# Mutations in a minibinder against an Arthrobacter DUF2695 domain-containing protein

The target is a DUF2695 domain-containing protein from Arthrobacter.

Target sequence: MDDQQVPDIEGQLRLLSDQLTLPKPGECLLCYTYRMLEFGCNGLIWARHYRDLMAPRATGLEARLAAKGGYCDCEIFANGYEPNADLWDPGGYCAEHQPDPLPPCQQVRRGSTQPCRLWRPRWRPPGGRVYRWW

Starting binder sequence: NEILKAMEEVLEFYAKRAKTKEARRTLEFLLIIFERMKKLDENEKKRYDLFKKRAQKIHEALKQ

In silico complex, binder last:
Amino acid sequence: MDDQQVPDIEGQLRLLSDQLTLPKPGECLLCYTYRMLEFGCNGLIWARHYRDLMAPRATGLEARLAAKGGYCDCEIFANGYEPNADLWDPGGYCAEHQPDPLPPCQQVRRGSTQPCRLWRPRWRPPGGRVYRWW
Amino acid sequence: NEILKAMEEVLEFYAKRAKTKEARRTLEFLLIIFERMKKLDENEKKRYDLFKKRAQKIHEALKQ
Repeated sequence: MDDQQVPDIEGQLRLLSDQLTLPKPGECLLCYTYRMLEFGCNGLIWARHYRDLMAPRATGLEARLAAKGGYCDCEIFANGYEPNADLWDPGGYCAEHQPDPLPPCQQVRRGSTQPCRLWRPRWRPPGGRVYRWW
Repeated sequence: NEILKAMEEVLEFYAKRAKTKEARRTLEFLLIIFERMKKLDENEKKRYDLFKKRAQKIHEALKQ
């Protein structure tokens, strides 16, 4: 059973991949990439996937992320951006305190790679260091 | 373990047939997700139930 298997199988795998990896309508780059980190970090694989589908004209994306210290998907958040603490708090440091889940993306215009209001740039002191979290 | 073998066989079958750029991208994403899932404990693996269910169904079709 090794040769004439159904085109249906390729279609089913493509649908599965889409269900797992497509950005949601209006979803910003950072909300998308943040939730995709659940599947791991391998360079900018998720940020580039978002760009290819939602913002194909953003050819300078990698350079802009690198300028904020984001050389891979996880570094975008470690170095470049943080949750907007006015809106949610993903960090809990008490066993009885539940961290806030990512709220619904507040959405961005078509073709944008800008974050929605759930995110803000990390402040970068002279010398380029970024605090991760406290 | 049976589910992981079925998933692996489906991905191997697809790897032999994925020739277009789009199909190779699909394979790449599914392999990344599969490798992540293999490193998780059983509670964490529950969020991969869609992947497991689909792969098992496809595997049964391959055996037909």

All structures and binding outcomes here are predictions, with no measurements behind them.

## Tyrosine in place of both Ile33 and Arg47

With these mutations in binder helices 2 and 3, predicted binding falls far below that of the start. Tyr33 meets target Leu20 and Phe39, as isoleucine does. Tyr47 trades a salt bridge to target Glu38 for a hydrogen bond and also touches Phe39, which binder Tyr48 leaves. Either extra bulk or lost charge could be responsible. The start remains the running best.

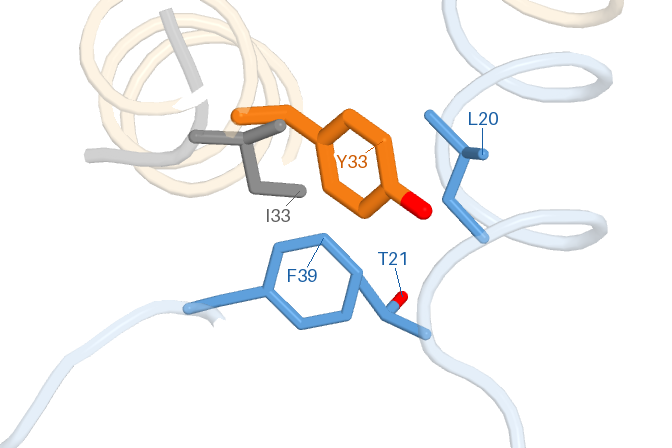
Tyrosine (orange) in place of binder Ile33 (gray), with target Leu20, Thr21 and Phe39 in blue. In every panel, a dashed line is a polar contact in that particular model; the description keeps to bonds found in a majority of the models.

## Isoleucine in place of Leu30, aspartate of Arg36, alanine of Phe51 and glutamine of Arg54

The modelled interaction gets much weaker, and this mutant cannot be placed reliably on the target. In the running best, Leu30, Phe51 and Arg54 all touch target Leu16, while Arg36 hydrogen-bonds to the backbone of target Glu38. Uncovering the leucine or setting an acid beside the glutamate could each be costly.

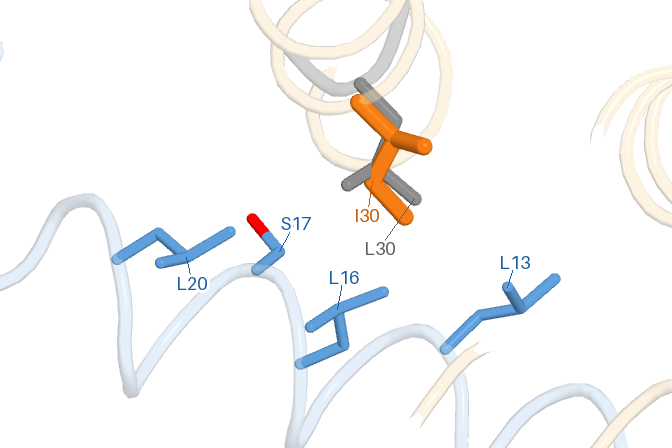
Isoleucine in place of Leu30, with target Leu13, Leu16, Ser17 and Leu20.

## Glutamine in place of Leu30 and glutamate of Arg54

This pair is expected to hurt badly and leaves the binding geometry uncertain. Binder Leu30 normally rests against target Leu13, Leu16 and Ser17, a largely nonpolar patch that probably suits an amide poorly. The charge reversal at position 54 may also contribute.

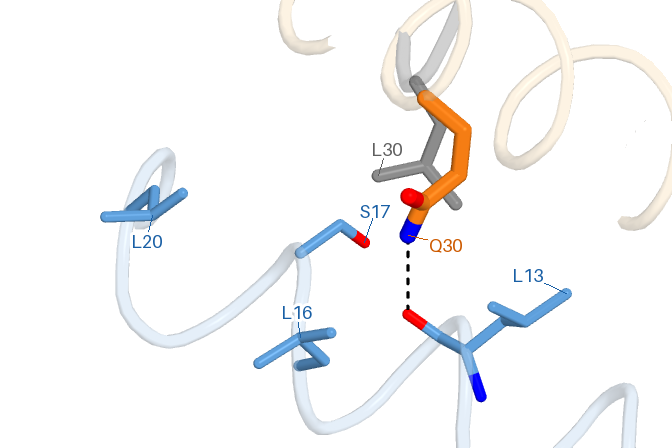
Glutamine in place of Leu30, with target Leu13, Leu16, Ser17 and Leu20.

## Methionine in place of Tyr14 and isoleucine of Ala61

Predicted binding is improved, and this mutant becomes the running best. In helix 1, Met14 keeps tyrosine's contacts with target Glu10 and Leu13. In helix 3, Ile61 reaches target Ile9, whereas alanine has no consistent partner. Binder Thr26 also meets target Leu13. Fuller hydrophobic coverage may explain the gain, though neither mutation can be credited alone.

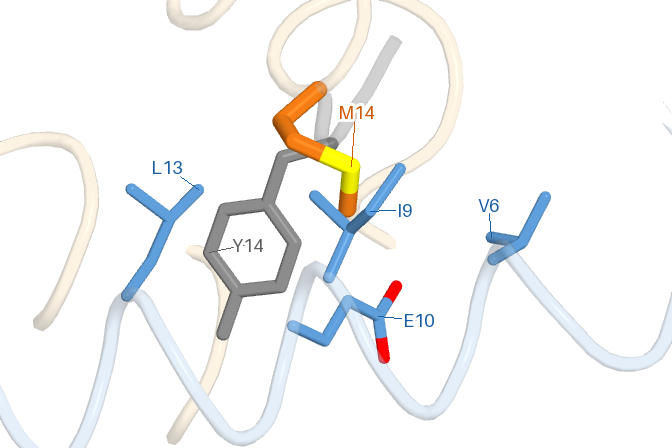
Methionine in place of Tyr14, with target Val6, Ile9, Glu10 and Leu13.

## Isoleucine in place of Phe29 and lysine of Tyr48

Predicted binding is sharply reduced, with no dependable arrangement of the complex. Binder Phe29, in helix 2, ordinarily sits among target Thr21, Ile45, Trp46 and His49, and Tyr48 lies against target Phe39 in the starting design. A smaller branched side chain and a charged one may be poor substitutes for these rings.

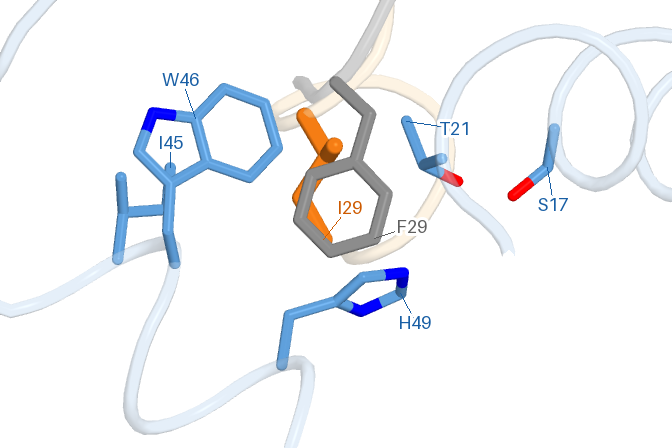
Isoleucine in place of Phe29, with target Thr21, Ile45, Trp46 and His49.

## Phenylalanine in place of Ile61

Predicted binding is essentially unchanged, so Ile61 stays. The ring touches target Val6 instead of Ile9, and binder Ala23 picks up target Glu10. Exchanging one hydrophobic partner for another at this end of helix 3 appears to be an even trade.

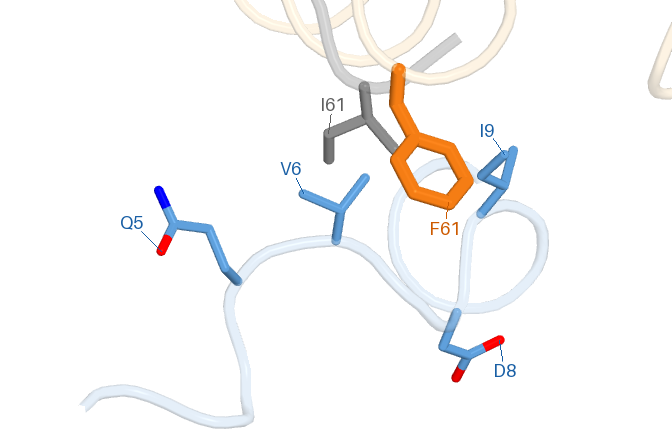
Phenylalanine in place of Ile61, with target Gln5, Val6, Asp8 and Ile9.

## Histidine in place of Arg36

The modelled interaction gets stronger, and this helix 2 mutation joins the running best. Histidine preserves arginine's hydrogen bond to the target Glu38 backbone and its contact with Phe39, while also bonding to the Glu38 side chain and lying against it. Binder Tyr48 gains contact with target Leu20 and a hydrogen bond to Glu38, and binder Ile32 reaches Phe39, although Arg54 leaves target Leu16. The compact ring seems to let its neighbors fit more closely.

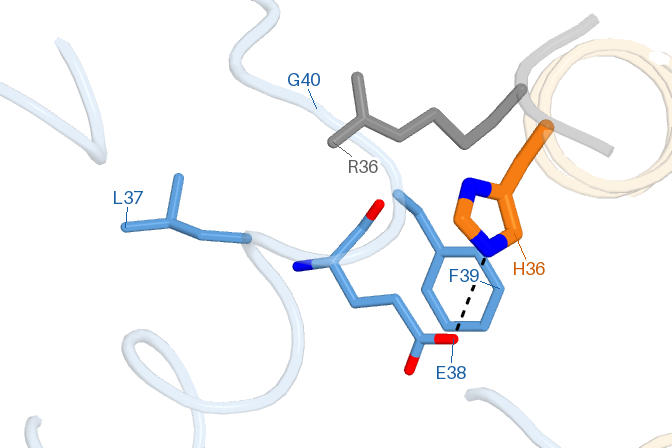
Histidine in place of Arg36, with target Leu37, Glu38, Phe39 and Gly40.

## Histidine in place of Phe13, tyrosine of Glu28, leucine of Phe29 and glutamine of Tyr48

Together these are expected to hurt greatly, and no trustworthy placement emerges. They disturb much of the interface: Phe13 touches target Ile9, Glu28 touches target Ile45, Phe29 fills the site by target Trp46, and Tyr48 spans target Leu20, Glu38 and Phe39. The damage cannot be assigned to any one mutation.

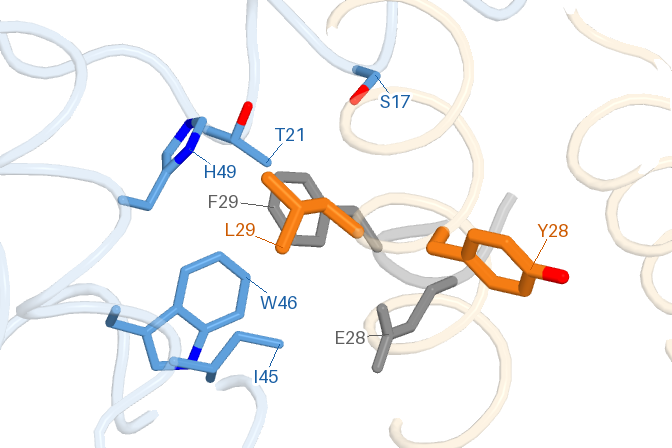
Leucine in place of Phe29 and tyrosine in place of Glu28, with target Thr21, Ile45, Trp46 and His49.

## Glutamine in place of Arg17, threonine of Glu28, leucine of Ile61 and asparagine of Leu62

The modelled interaction gets far weaker. Thr28 only grazes target Ile45, and Leu61 gives up target Ile9 for a marginal contact with Gln12. Gln17 loses a faint contact with target Glu10, while Asn62 remains peripheral. Several modest losses may add up, but they do not clearly explain so large a drop.

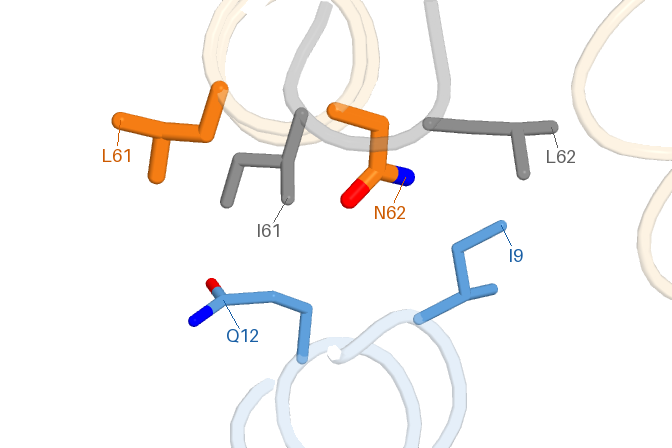
Leucine in place of Ile61 and asparagine in place of Leu62, with target Ile9 and Gln12 and the old binder overlaid on the new pose.

## Methionine in place of Ile32 and tyrosine of Glu44

Predicted binding is greatly reduced. In helix 2, Met32 keeps target Trp46 and exchanges Phe39 for Gly40, Asn42 and Ile45. In helix 3, Tyr44 reaches target Glu38 from a previously unengaged position, while binder Tyr48 loses its hold on target Glu38 and Leu20. The added ring may disturb an already favorable arrangement.

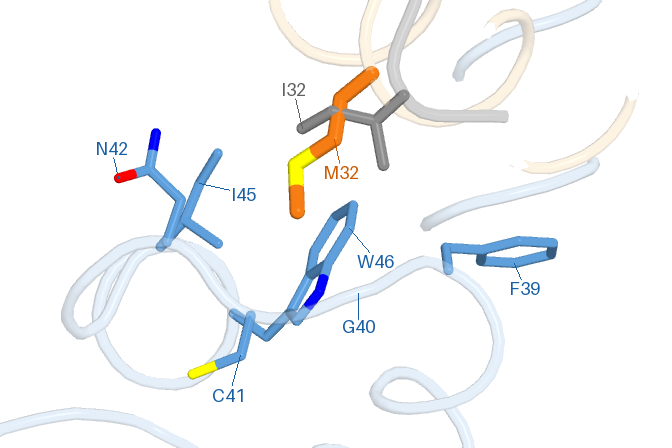
Methionine in place of Ile32, with target Phe39, Gly40, Asn42, Ile45 and Trp46.

## Leucine in place of Arg54

This helix 3 mutation is expected to hurt severely. Arginine hydrogen-bonds to target Gln19, which leucine cannot do, and the new side chain settles on Leu16 instead. Binder His36 also loses its bond to the target Glu38 side chain, and Tyr48 leaves target Leu20. Hydrophobic contact apparently cannot make up for arginine's reach, charge or hydrogen bonding.

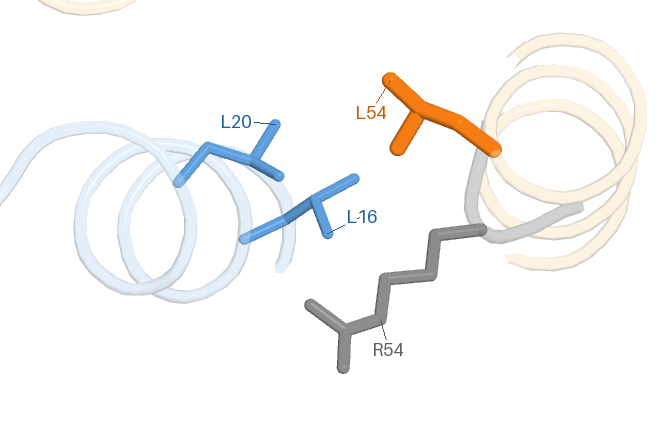
Leucine in place of Arg54, with target Leu16 and Leu20 and the old binder overlaid on the new pose.

## Lysine in place of His36, methionine of Phe51, glutamine of Arg54 and glycine of Leu62

The modelled interaction gets weaker. Lys36 stays beside target Glu38 and Phe39 but lacks histidine's hydrogen bonds, so a complementary charge does not guarantee a salt bridge. Met51 retains target Leu16 but loses Leu20, Gln54 bonds to target Gln12 instead of Gln19, and Gly62 only brushes the target's N-terminal end. New contacts between helix 1 and that end do not appear to compensate.

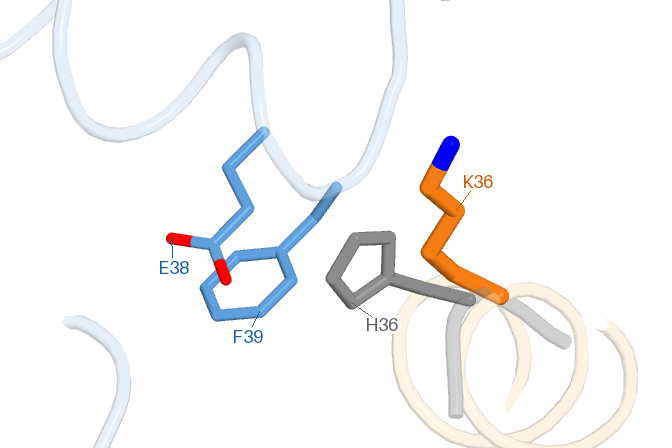
Lysine in place of His36, with target Glu38 and Phe39.

## Leucine in place of Val10 and tyrosine of Phe29

Predicted binding is reduced. Tyr29 keeps phenylalanine's partners and even adds a hydrogen bond to target His49. In helix 1, position 10 shifts from target Leu13 to Ile9, which binder Phe13 leaves. Binder Glu28 and Tyr48 lose target Ile45 and Leu20, respectively. Either larger side chain might nudge the helices out of their preferred fit.

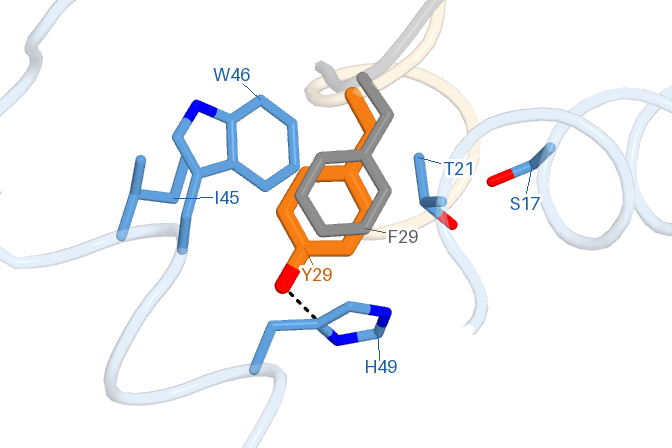
Tyrosine in place of Phe29, with target Thr21, Ile45, Trp46 and His49.

## Methionine in place of Phe51

On its own, this helix 3 mutation is expected to hurt. Phenylalanine bridges target Leu16 and Leu20, whereas methionine here reaches only Leu20, and binder His36 loses its bond to the target Glu38 side chain. Both Met51 mutants drop one of these leucines, suggesting that the broad ring spans them better.

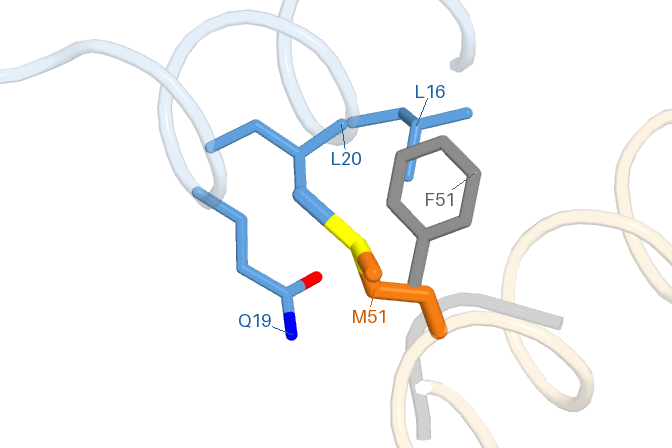
Methionine in place of Phe51, with target Leu16, Gln19 and Leu20.

## Tyrosine in place of Glu44

The modelled interaction gets much weaker with this mutation alone. Glu44 has no lasting target contact, but tyrosine again leans on target Glu38. Binder His36 loses its bond to that side chain, and Ile32 leaves target Phe39. Crowding or the lost negative charge may be responsible, and Tyr44 could account for the earlier drop alongside Met32.

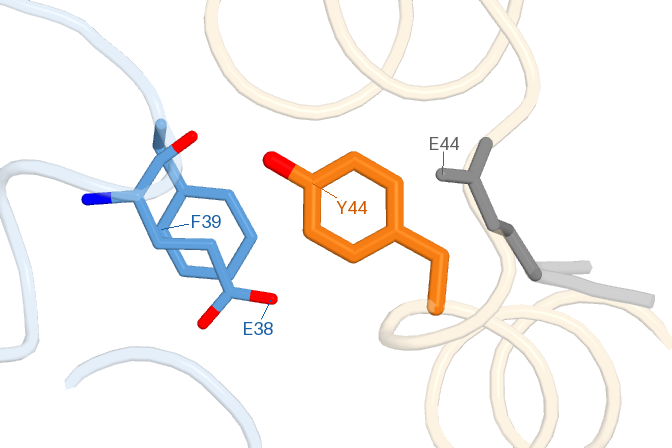
Tyrosine in place of Glu44, with target Glu38 and Phe39 and the old binder overlaid on the new pose.

## Leucine in place of Phe29

This single mutation reduces predicted binding. Leucine still touches target Thr21, Ile45, Trp46 and His49, but probably fills the space less fully than a flat aromatic ring. Farther away, binder Tyr48 and Phe51 both lose target Leu20, and His36 loses its side-chain bond to target Glu38.

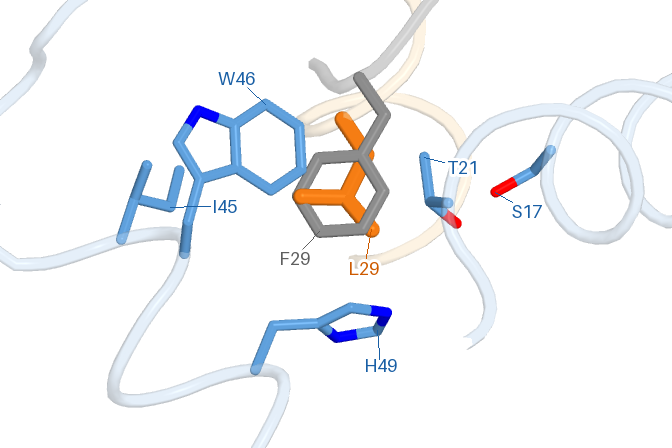
Leucine in place of Phe29, with target Thr21, Ile45, Trp46 and His49.

## Glutamine in place of Met7

Predicted binding holds about level, and the running best keeps Met7. This helix 1 methionine only skims target Leu16, and glutamine finds no regular partner, so the position seems to contribute little.

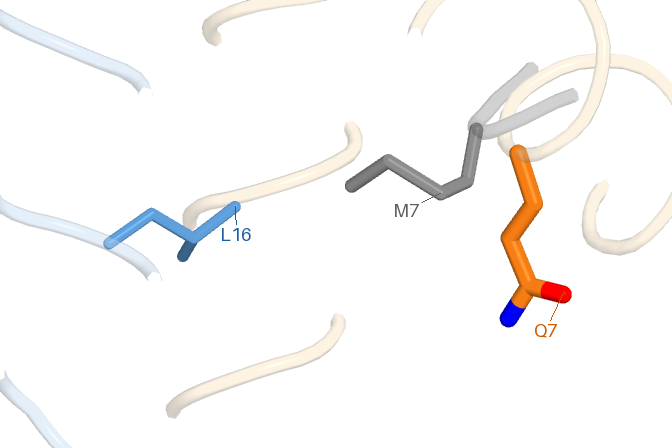
Glutamine in place of Met7, with target Leu16.

## Methionine in place of Ile32, lysine of Leu50, valine of Ile58 and serine of Lys63

This combination is expected to help and is carried forward. Met32 keeps target Trp46 and trades Phe39 for Gly40 and Ile45, while binder Glu28 gains a hydrogen bond to target Asn42. The smaller Val58 retains target Leu16 but releases Ile9, Gln12 and Leu13, and binder Arg54 and Ala55 also settle on Leu16.

Like their predecessors, Lys50 grazes target Gln19 and Ser63 stays unengaged. Binder Val10 loses target Leu13, and Phe13 and Ile61 lose target Ile9. A closer fit around target Leu16 and Ile45 may outweigh these losses, but no individual mutation can take the credit.

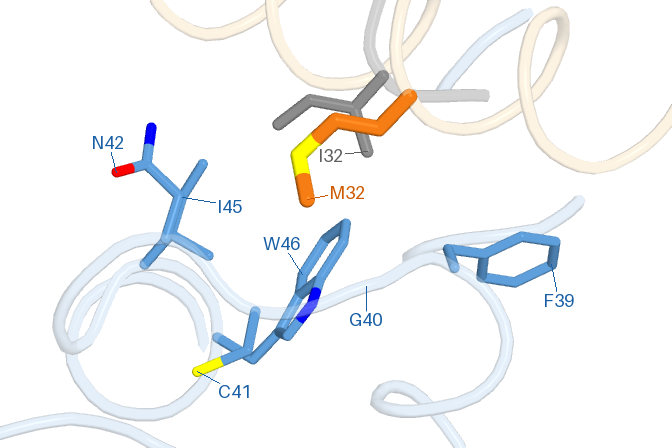
Methionine in place of Ile32, with target Phe39, Gly40, Asn42, Ile45 and Trp46.

## The resulting design

This last mutant is the best overall, with predicted binding much improved over the start. It carries Met14, Met32, His36, Lys50, Val58, Ile61 and Ser63, and its interface is modelled with confidence.

Final binder sequence: NEILKAMEEVLEFMAKRAKTKEARRTLEFLLMIFEHMKKLDENEKKRYDKFKKRAQKVHEILSQ

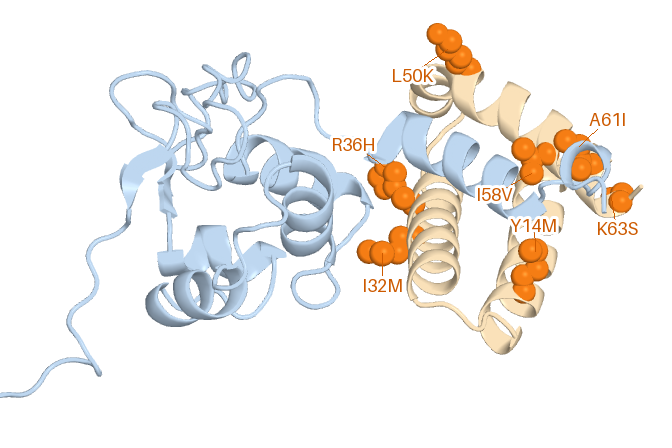
The final complex, with the target pale blue, the binder pale orange and side chains that differ from the start as orange spheres.

## What this target wants from a binder

The predictions favor an interface carried mainly by binder helices 2 and 3. At position 29, phenylalanine is preferred against target Thr21, Ile45, Trp46 and His49. Leucine is predicted to bind less well there, while isoleucine and tyrosine appear only in unfavorable combinations. Target Leu13, Leu16 and Leu20 suit nonpolar cover, supplied by binder Met14, Leu30, Ile33, Ala55, Val58 and the ring of Phe51. Binder Met32 extends that cover to target Ile45 and Trp46, and position 61 accepts isoleucine or phenylalanine.

Around this core, the models favor well-placed polar groups. Target Glu38 takes hydrogen bonds from binder His36 and Tyr48 and a salt bridge from Arg47. Arginine suits position 54 beside target Gln19, and binder Glu28 bonds to target Asn42. Binder Glu22 and Arg25 pair with target Arg14 and Asp52, respectively, although no mutant tests them.

The predictions argue against tyrosine at 44, leucine at 54 and methionine at 51 and, less directly, against a polar residue at 30 or losing the ring at 48. A new contact is no assurance of stronger predicted binding, especially when it comes at the expense of the network around target Glu38 and Leu20.